Mutations in a nanobody designed against a group 1 truncated hemoglobin

The starting design was a 116-residue nanobody (VHH), modelled against a largely helical surface of a group 1 truncated hemoglobin from Alteromonadales. All structures were computed, and the outcomes reflect predictions rather than measured affinities.

Target sequence: MQWPALIVLVILLTACSTSTSSSSLYEQIGGSAGTEKLVDAFIQQIGNDELILPYFTDTNVRHFRQGFINHLCDTLDGPCRYEGDNMVQIHTGMRISEADFNRVVDLLINAMNEVGIPQRVQNQILARLTPLRGDIIYL

Starting nanobody sequence: EVQLVESGGGQVETGGSLRLSCQASGSNPNFDNMAWFRQRPGKEREFVATIASSGGSTTYGSSVKGRFTISRDNAKSTVYLQMNSLKPEDTAVYYCYAFSYDRNSWGQGTQVTVSS

Folding the sequences together gives this model.
């Protein structure tokens, strides 16, 4: 009687241990491959946008791509650490308005829709990125 | 290594038309996005139009919408700007710009002068 109960508890504990490992947001968007797809979709959104493309025309796109992939990986609890310039250092002198920032957020949302990220996951991603607003606008 | 070369610039009267071309050459000359920018005398460089390769999506700057048409021929790696109903305010150096997820490039520019 006690042996079957102890075996069931051990099985339940191991099942909980293996099944309760929560996926990071990074894993939920498809890890490395999913992050690359999102960033590539975002870059294409920028390339098609009247307001935001002018900010990127003198940017090294390859460097931007790699930096943003690493930044998202870190921000979404992936295995990366972003060690590039902070948002203030990057955006100082760009004079990004609130309207420009809101437009960039719209482009990111369009990219997330394009690559099929579910709305609930999108909202969590945006919540992680929203605190950066003050480090970007009016610099 | 890719080069962008603009052509078709020149002088035209107010109300006239010009067609600009920009051909990409070299290794990997097909970009996801191709665009036109211009720099008017004493102004910052400004957006004119962009076109994507996938889906044929186009976007225009507010000052040229309805008068200018961007198009591309991917077989020739060429983007076009049809400029109609030209105004003196359209006088500028026009730059071709090409953009993909992994690279970008500028042309050298072509002068457009619209006389009164």
């Amino acid at each position: 009687m006690q042996w079957p109960a102890l075996i069931v508890l051990v099985i339940l504990l191991t099942a909980c241990s293996t099944s309760t490992s929560s996926s990071s947001l990074y894993e939920q968007i498809g890890g490395s491959a999913g992050t690359e797809k999102l960033v590539d979709a975002f870059i294409q959104q920028i390339g098609n946008d009247e307001l935001i493309l002018p900010y990127f025309t003198d940017t090294n796109v390859r460097h931007f791509r790699q930096g943003f992939i690493n930044h998202l990986c870190d921000t979404l609890d992936g295995p990366c650490r972003y060690e590039g310039d902070n948002m203030v250092q990057i955006h100082t002198g760009m004079r990004i308005s609130e309207a420009d920032f809101n437009r960039v957020v719209d482009l990111l949302i369009n990219a997330m829709n394009e690559v099929g990220i579910p709305q609930r996951v999108q909202n969590q991603i945006l919540a992680r990125l929203t605190p950066l607003r003050g480090d970007i606008i009016y610099l | 290594e890719v080069q962008l070369v603009e052509s078709g610039g020149g002088q035209v009267e107010t109300g006239g038309s010009l067609r600009l071309s920009c051909q990409a050459s070299g290794s990997n000359p097909n970009f996801d996005n191709m665009a036109w920018f211009r720099q008017r005398p004493g102004k910052e460089r400004e957006f004119v139009a962009t076109i994507a390769s996938s889906g044929g999506s186009t976007t225009y700057g507010s000052s040229v919408k309805g008068r200018f048409t961007i198009s591309r021929d991917n077989a020739k790696s060429t983007v076009y700007l049809q400029m109609n109903s030209l105004k003196p305010e359209d006088t500028a150096v026009y730059y071709c710009y090409a953009f993909s997820y992994d690279r970008n490039s500028w042309g050298q520019g072509t002068q457009v002068t619209v006389s009164s």

Numbering runs sequentially along each chain, without an antibody scheme. Framework residues F37, F47 and W106, together with Y97 of CDR3, covered target E50, L53, P54 and T57. In CDR2, T50 and T59 hydrogen-bonded to the target backbone at G47 and N48. In CDR3, F99 lay against target I43, G47 and V61, Y101 against target D40 and R65, and N104 bonded to the backbone of target T59. Each round mutated the baseline, the best nanobody so far, and was compared with it.

Round 1 changed S to R at position 100 and was predicted to weaken binding greatly. The CDR3 serine had only grazed target I43 and V61, and the variant could not be placed reliably. A long, charged side chain may fit poorly beside these nonpolar residues. S100 was retained.

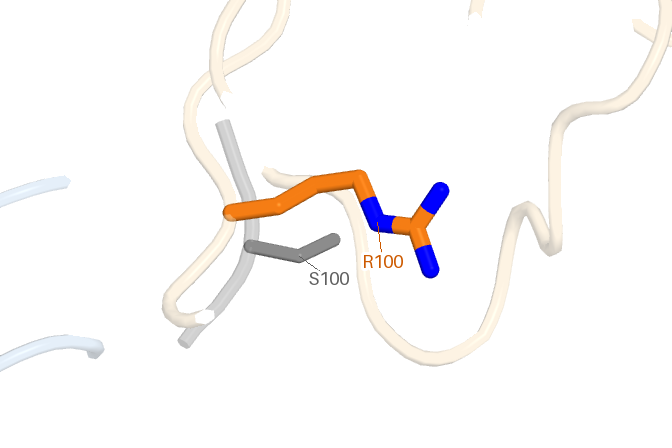
S to R at position 100, with no target residue near enough to draw; close-ups show the old side chain in gray, the new in orange and target residues in blue. Each close-up shows one of several predicted models, with close polar atoms joined by dashes; the discussion ignores those that don't recur across predictions.

In round 2, Y to N at position 101 was expected to enhance affinity. The tyrosine had rested on target D40 and R65. Asparagine gave up R65 but stayed against D40 and hydrogen-bonded to it, suggesting that a compact amide suited this acidic spot better than a large ring. The variant became the baseline.

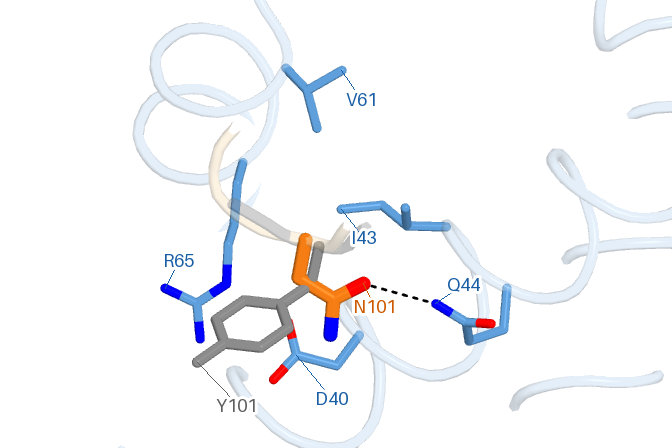
Y to N at position 101, with target D40, I43 and R65.

Round 3, N to Q at position 104, left predicted binding about the same. The longer amide preserved the backbone bond to target T59 and the packing on target V61, and also reached the V61 backbone. That extra bond brought no evident benefit, and N104 stayed.

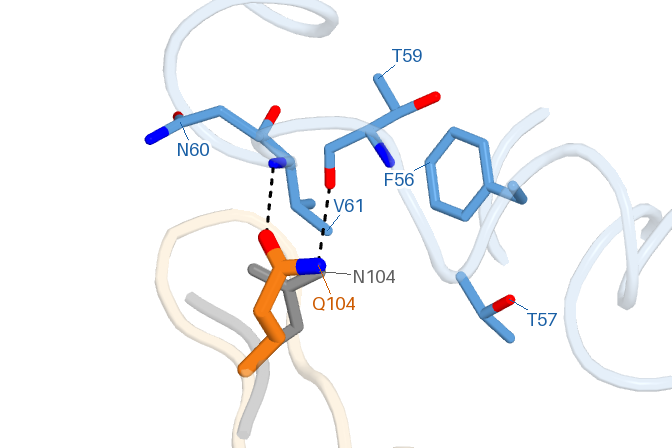
N to Q at position 104, with target T59 and V61.

In round 4, D to E at position 32 had little effect on expected affinity. The CDR1 aspartate had hydrogen-bonded to target Q44, whereas glutamate simply leaned against it, so this bond appeared dispensable. The baseline was unchanged.

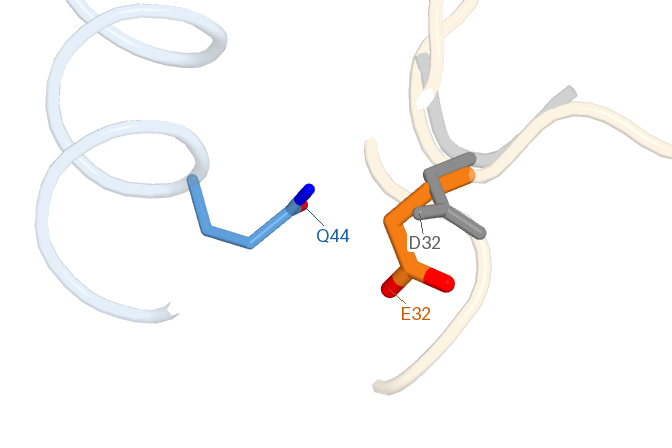
D to E at position 32, with target Q44.

Round 5 combined Y to T at position 97, S to L at position 100 and R to L at position 103, and the variant was predicted to bind much more weakly. Y97 had covered target T57, while S100 and R103 had only brushed target V61. No dependable binding arrangement emerged. Losing the ring or reshaping CDR3 could have been responsible, and all three mutations were dropped.

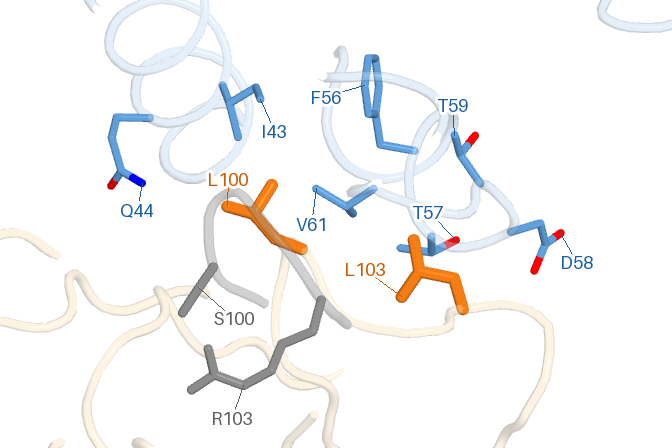
S to L at position 100 and R to L at position 103, laid onto the earlier design's pose, with target I43, T57 and V61.

Round 6 introduced F to L at position 99, R to P at position 103 and N to P at position 104, which together were expected to reduce affinity sharply. L99 kept target L53 and V61 but lost I43 and G47, and P103 made no lasting contact. P104 lay along target T57 to T59 without the former backbone bond. Nanobody D102 gained a salt bridge to target R62, while N101 left target D40. These shifts suggested a rearranged loop but implicated no single mutation, and the set was discarded.

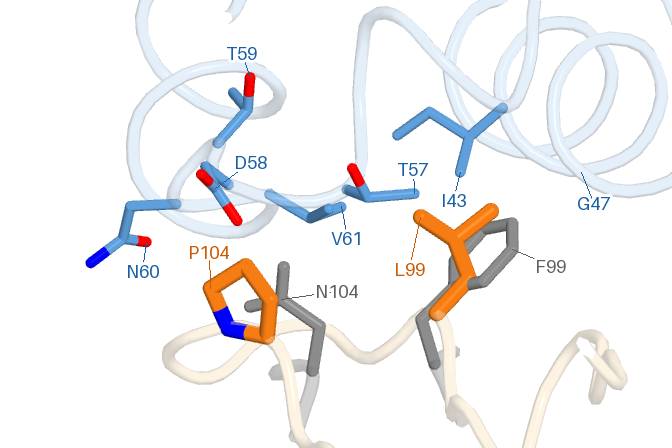
F to L at position 99 and N to P at position 104, with target I43, T59 and V61.

Round 7 brought A to N at position 52, S to I at position 57 and N to P at position 101, and the variant was predicted to bind more tightly. In CDR2, N52 remained at the fringe of target N48, while I57 made fuller contact with it than serine had. P101 traded the hydrogen bond to target D40 for packing on both D40 and I43. Added nonpolar contact or a stiffer CDR3 may have helped, but the contributions could not be separated. All three entered the baseline.

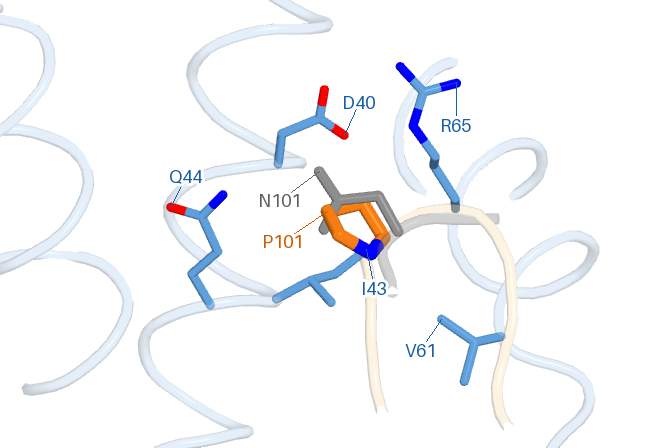
N to P at position 101, with target D40 and I43.

In round 8, F to Y at position 99 was predicted to weaken binding substantially. The phenylalanine had sat among target I43, I46, G47, L53, F56 and V61. Tyrosine bonded to the I43 backbone but lost F56. Its hydroxyl probably cost more in crowding and lost hydration within this hydrophobic pocket than the bond repaid. F99 was kept.

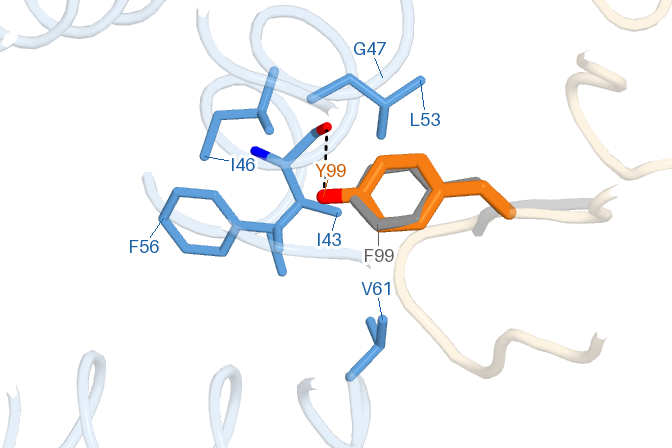
F to Y at position 99, with target I43, L53, F56 and V61.

Round 9, I to T at position 57, made no appreciable difference to predicted affinity. Both branched side chains rested on target N48, which apparently accepted a polar or a nonpolar neighbour here. Nanobody I57 remained.

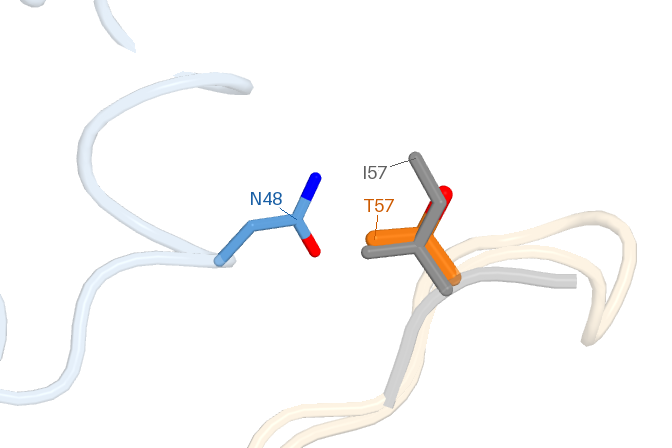
I to T at position 57, with target N48.

In round 10, N to L at position 52 was expected to reduce affinity markedly. Leucine pressed against target N48, which asparagine had scarcely reached, but nanobody I57 lost N48 and nanobody T59 lost target E50. The bulkier hydrophobic group may have displaced its CDR2 neighbours, and it was not adopted.

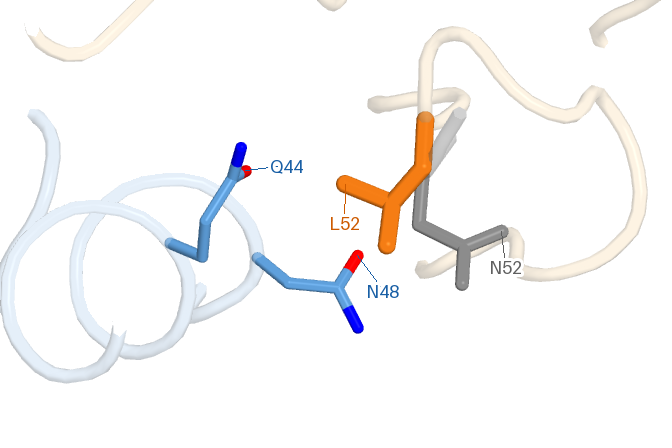
N to L at position 52, with target Q44 and N48.

Round 11 combined N to Y at position 33, Y to N at position 97 and F to Y at position 99, giving a variant predicted to bind far more weakly. N33 had touched target G47 and bonded to N48, Y97 had covered target T57 and bonded to the F56 backbone, and F99 had filled the pocket. The variant's position on the target was uncertain. Y99 had already been unfavorable alone, so the effects of the other two remained unresolved. None was kept.

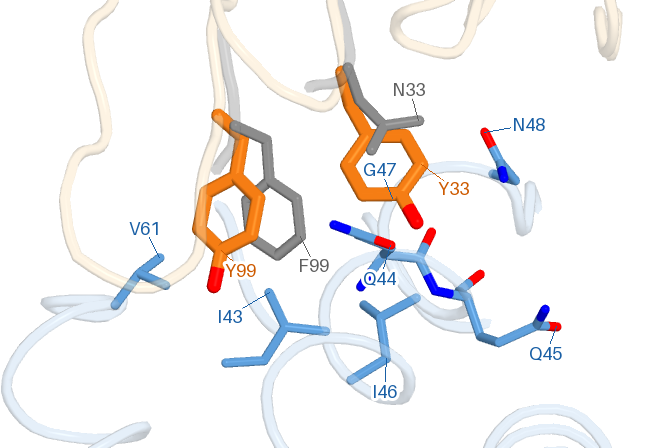
F to Y at position 99 and N to Y at position 33, laid onto the earlier design's pose, with target I43, G47 and N48.

In round 12, N to P at position 104 alone was predicted to weaken binding severely. Proline, which cannot donate a hydrogen bond, lost the link to the target T59 backbone and the packing on target V61. Nanobody P101 also left target D40 and I43, and new bonds from P101 and D102 to target R62 did not compensate. A similar shift had occurred in round 6, suggesting that this proline distorted CDR3 in both. N104 was retained.

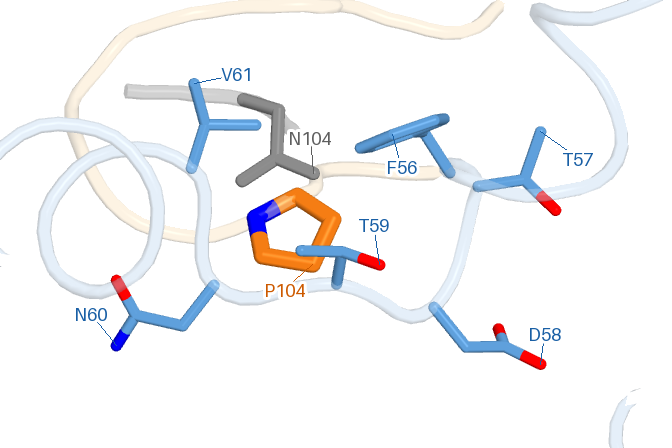
N to P at position 104, with target T59 and V61.

Round 13 changed Y to R at position 97, and expected affinity fell steeply. Tyrosine had covered target T57 and bonded to the F56 backbone, whereas the arginine variant yielded no trustworthy complex. A flexible, charged chain was probably a poor substitute for a flat ring on this uncharged patch. The baseline stood.

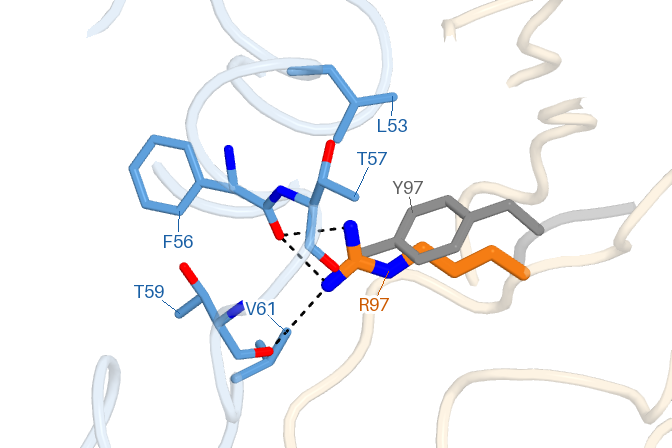
Y to R at position 97, with target L53, F56 and T57.

In round 14, F to L at position 99 on its own was predicted to strengthen binding. Leucine held target I43, F56 and V61 but relinquished I46, G47 and L53. Nanobody I57, P101 and W106 also lost interactions, so the contacts did not explain the gain. A smaller nonpolar group may have fitted the pocket with less strain, consistent with the penalty for tyrosine. L99 joined the baseline.

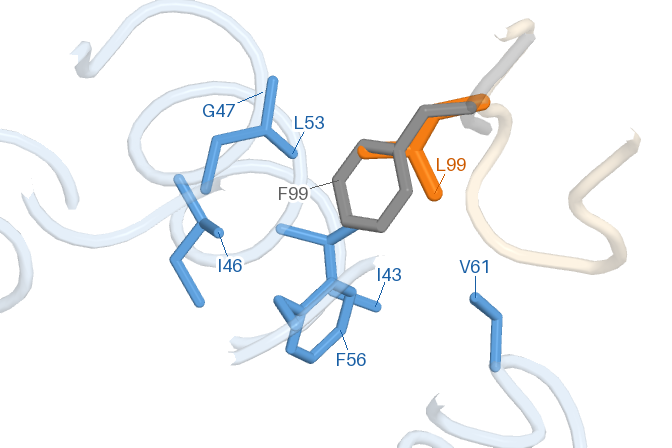
F to L at position 99, with target I43, F56 and V61.

Round 15 made D to T at position 32, P to W at position 101 and N to L at position 104, and the variant was predicted to bind much more weakly. T32 touched target Q44 without a hydrogen bond, and W101 spanned target D40 and R65 as the original tyrosine had. L104 stayed against the target but lost the backbone bonds to its T57 and T59, while L99 lost target F56. Bonds formed elsewhere did not offset these changes. Bulk at 101 and lost polarity at 104 were both plausible causes, and the set was dropped.

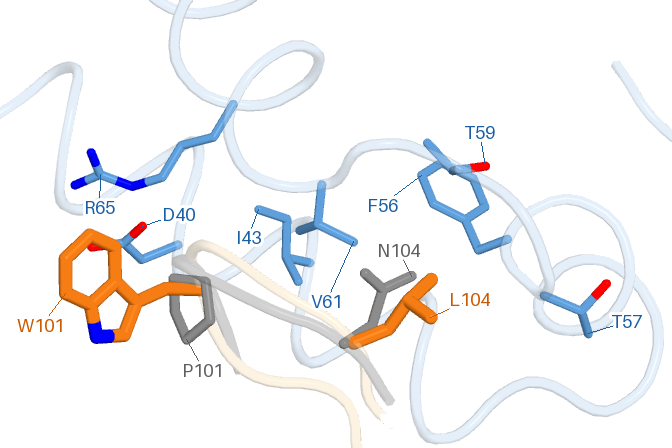
N to L at position 104 and P to W at position 101, with target D40, T59 and R65.

In round 16, Y to F at position 97 left predicted binding essentially unchanged. Either ring covered target T57, and nanobody W106 gained a hydrogen bond to target D58. The ring therefore seemed to matter more than its hydroxyl. Y97 was kept.

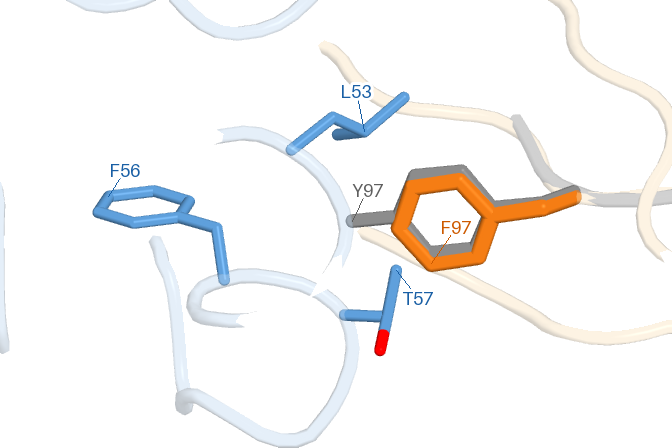
Y to F at position 97, with target L53, F56 and T57.

The best design overall came from round 14 and carried N52, I57, L99 and P101. Its interface was modelled with confidence, and it was predicted to bind far more tightly than the starting design.

Final nanobody sequence: EVQLVESGGGQVETGGSLRLSCQASGSNPNFDNMAWFRQRPGKEREFVATINSSGGITTYGSSVKGRFTISRDNAKSTVYLQMNSLKPEDTAVYYCYALSPDRNSWGQGTQVTVSS

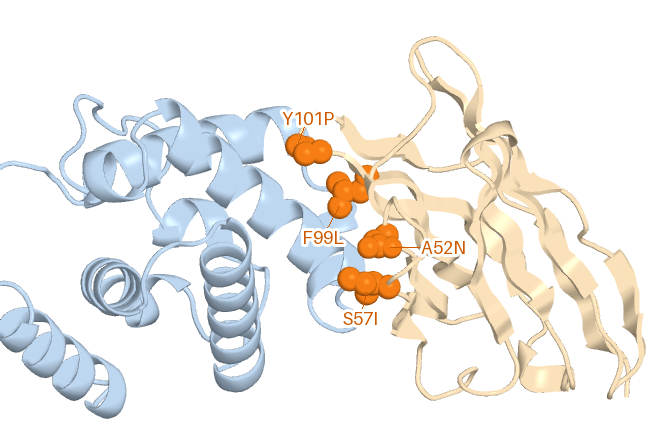
The final complex, with the target pale blue, the nanobody pale orange and side chains that differ from the start as orange spheres.

Overall, the predictions favored a nonpolar side chain at nanobody position 99, leucine over phenylalanine, in the pocket of target I43, F56 and V61. They also favored an aromatic ring at 97 over target T57, an amide at 104 bonding to the target backbone around T59, and a compact residue at 101 beside target D40. Nanobody F37, F47 and W106 covered the stretch from target E50 to T57, and N33, T50 and T59 held target G47 and N48, although none of these was varied alone. Positions 32 and 57 tolerated the single substitutions tried. The predictions argued against tyrosine at 99, arginine at 97 or 100, leucine at 52 and proline at 104, and additional contacts did not by themselves raise expected affinity.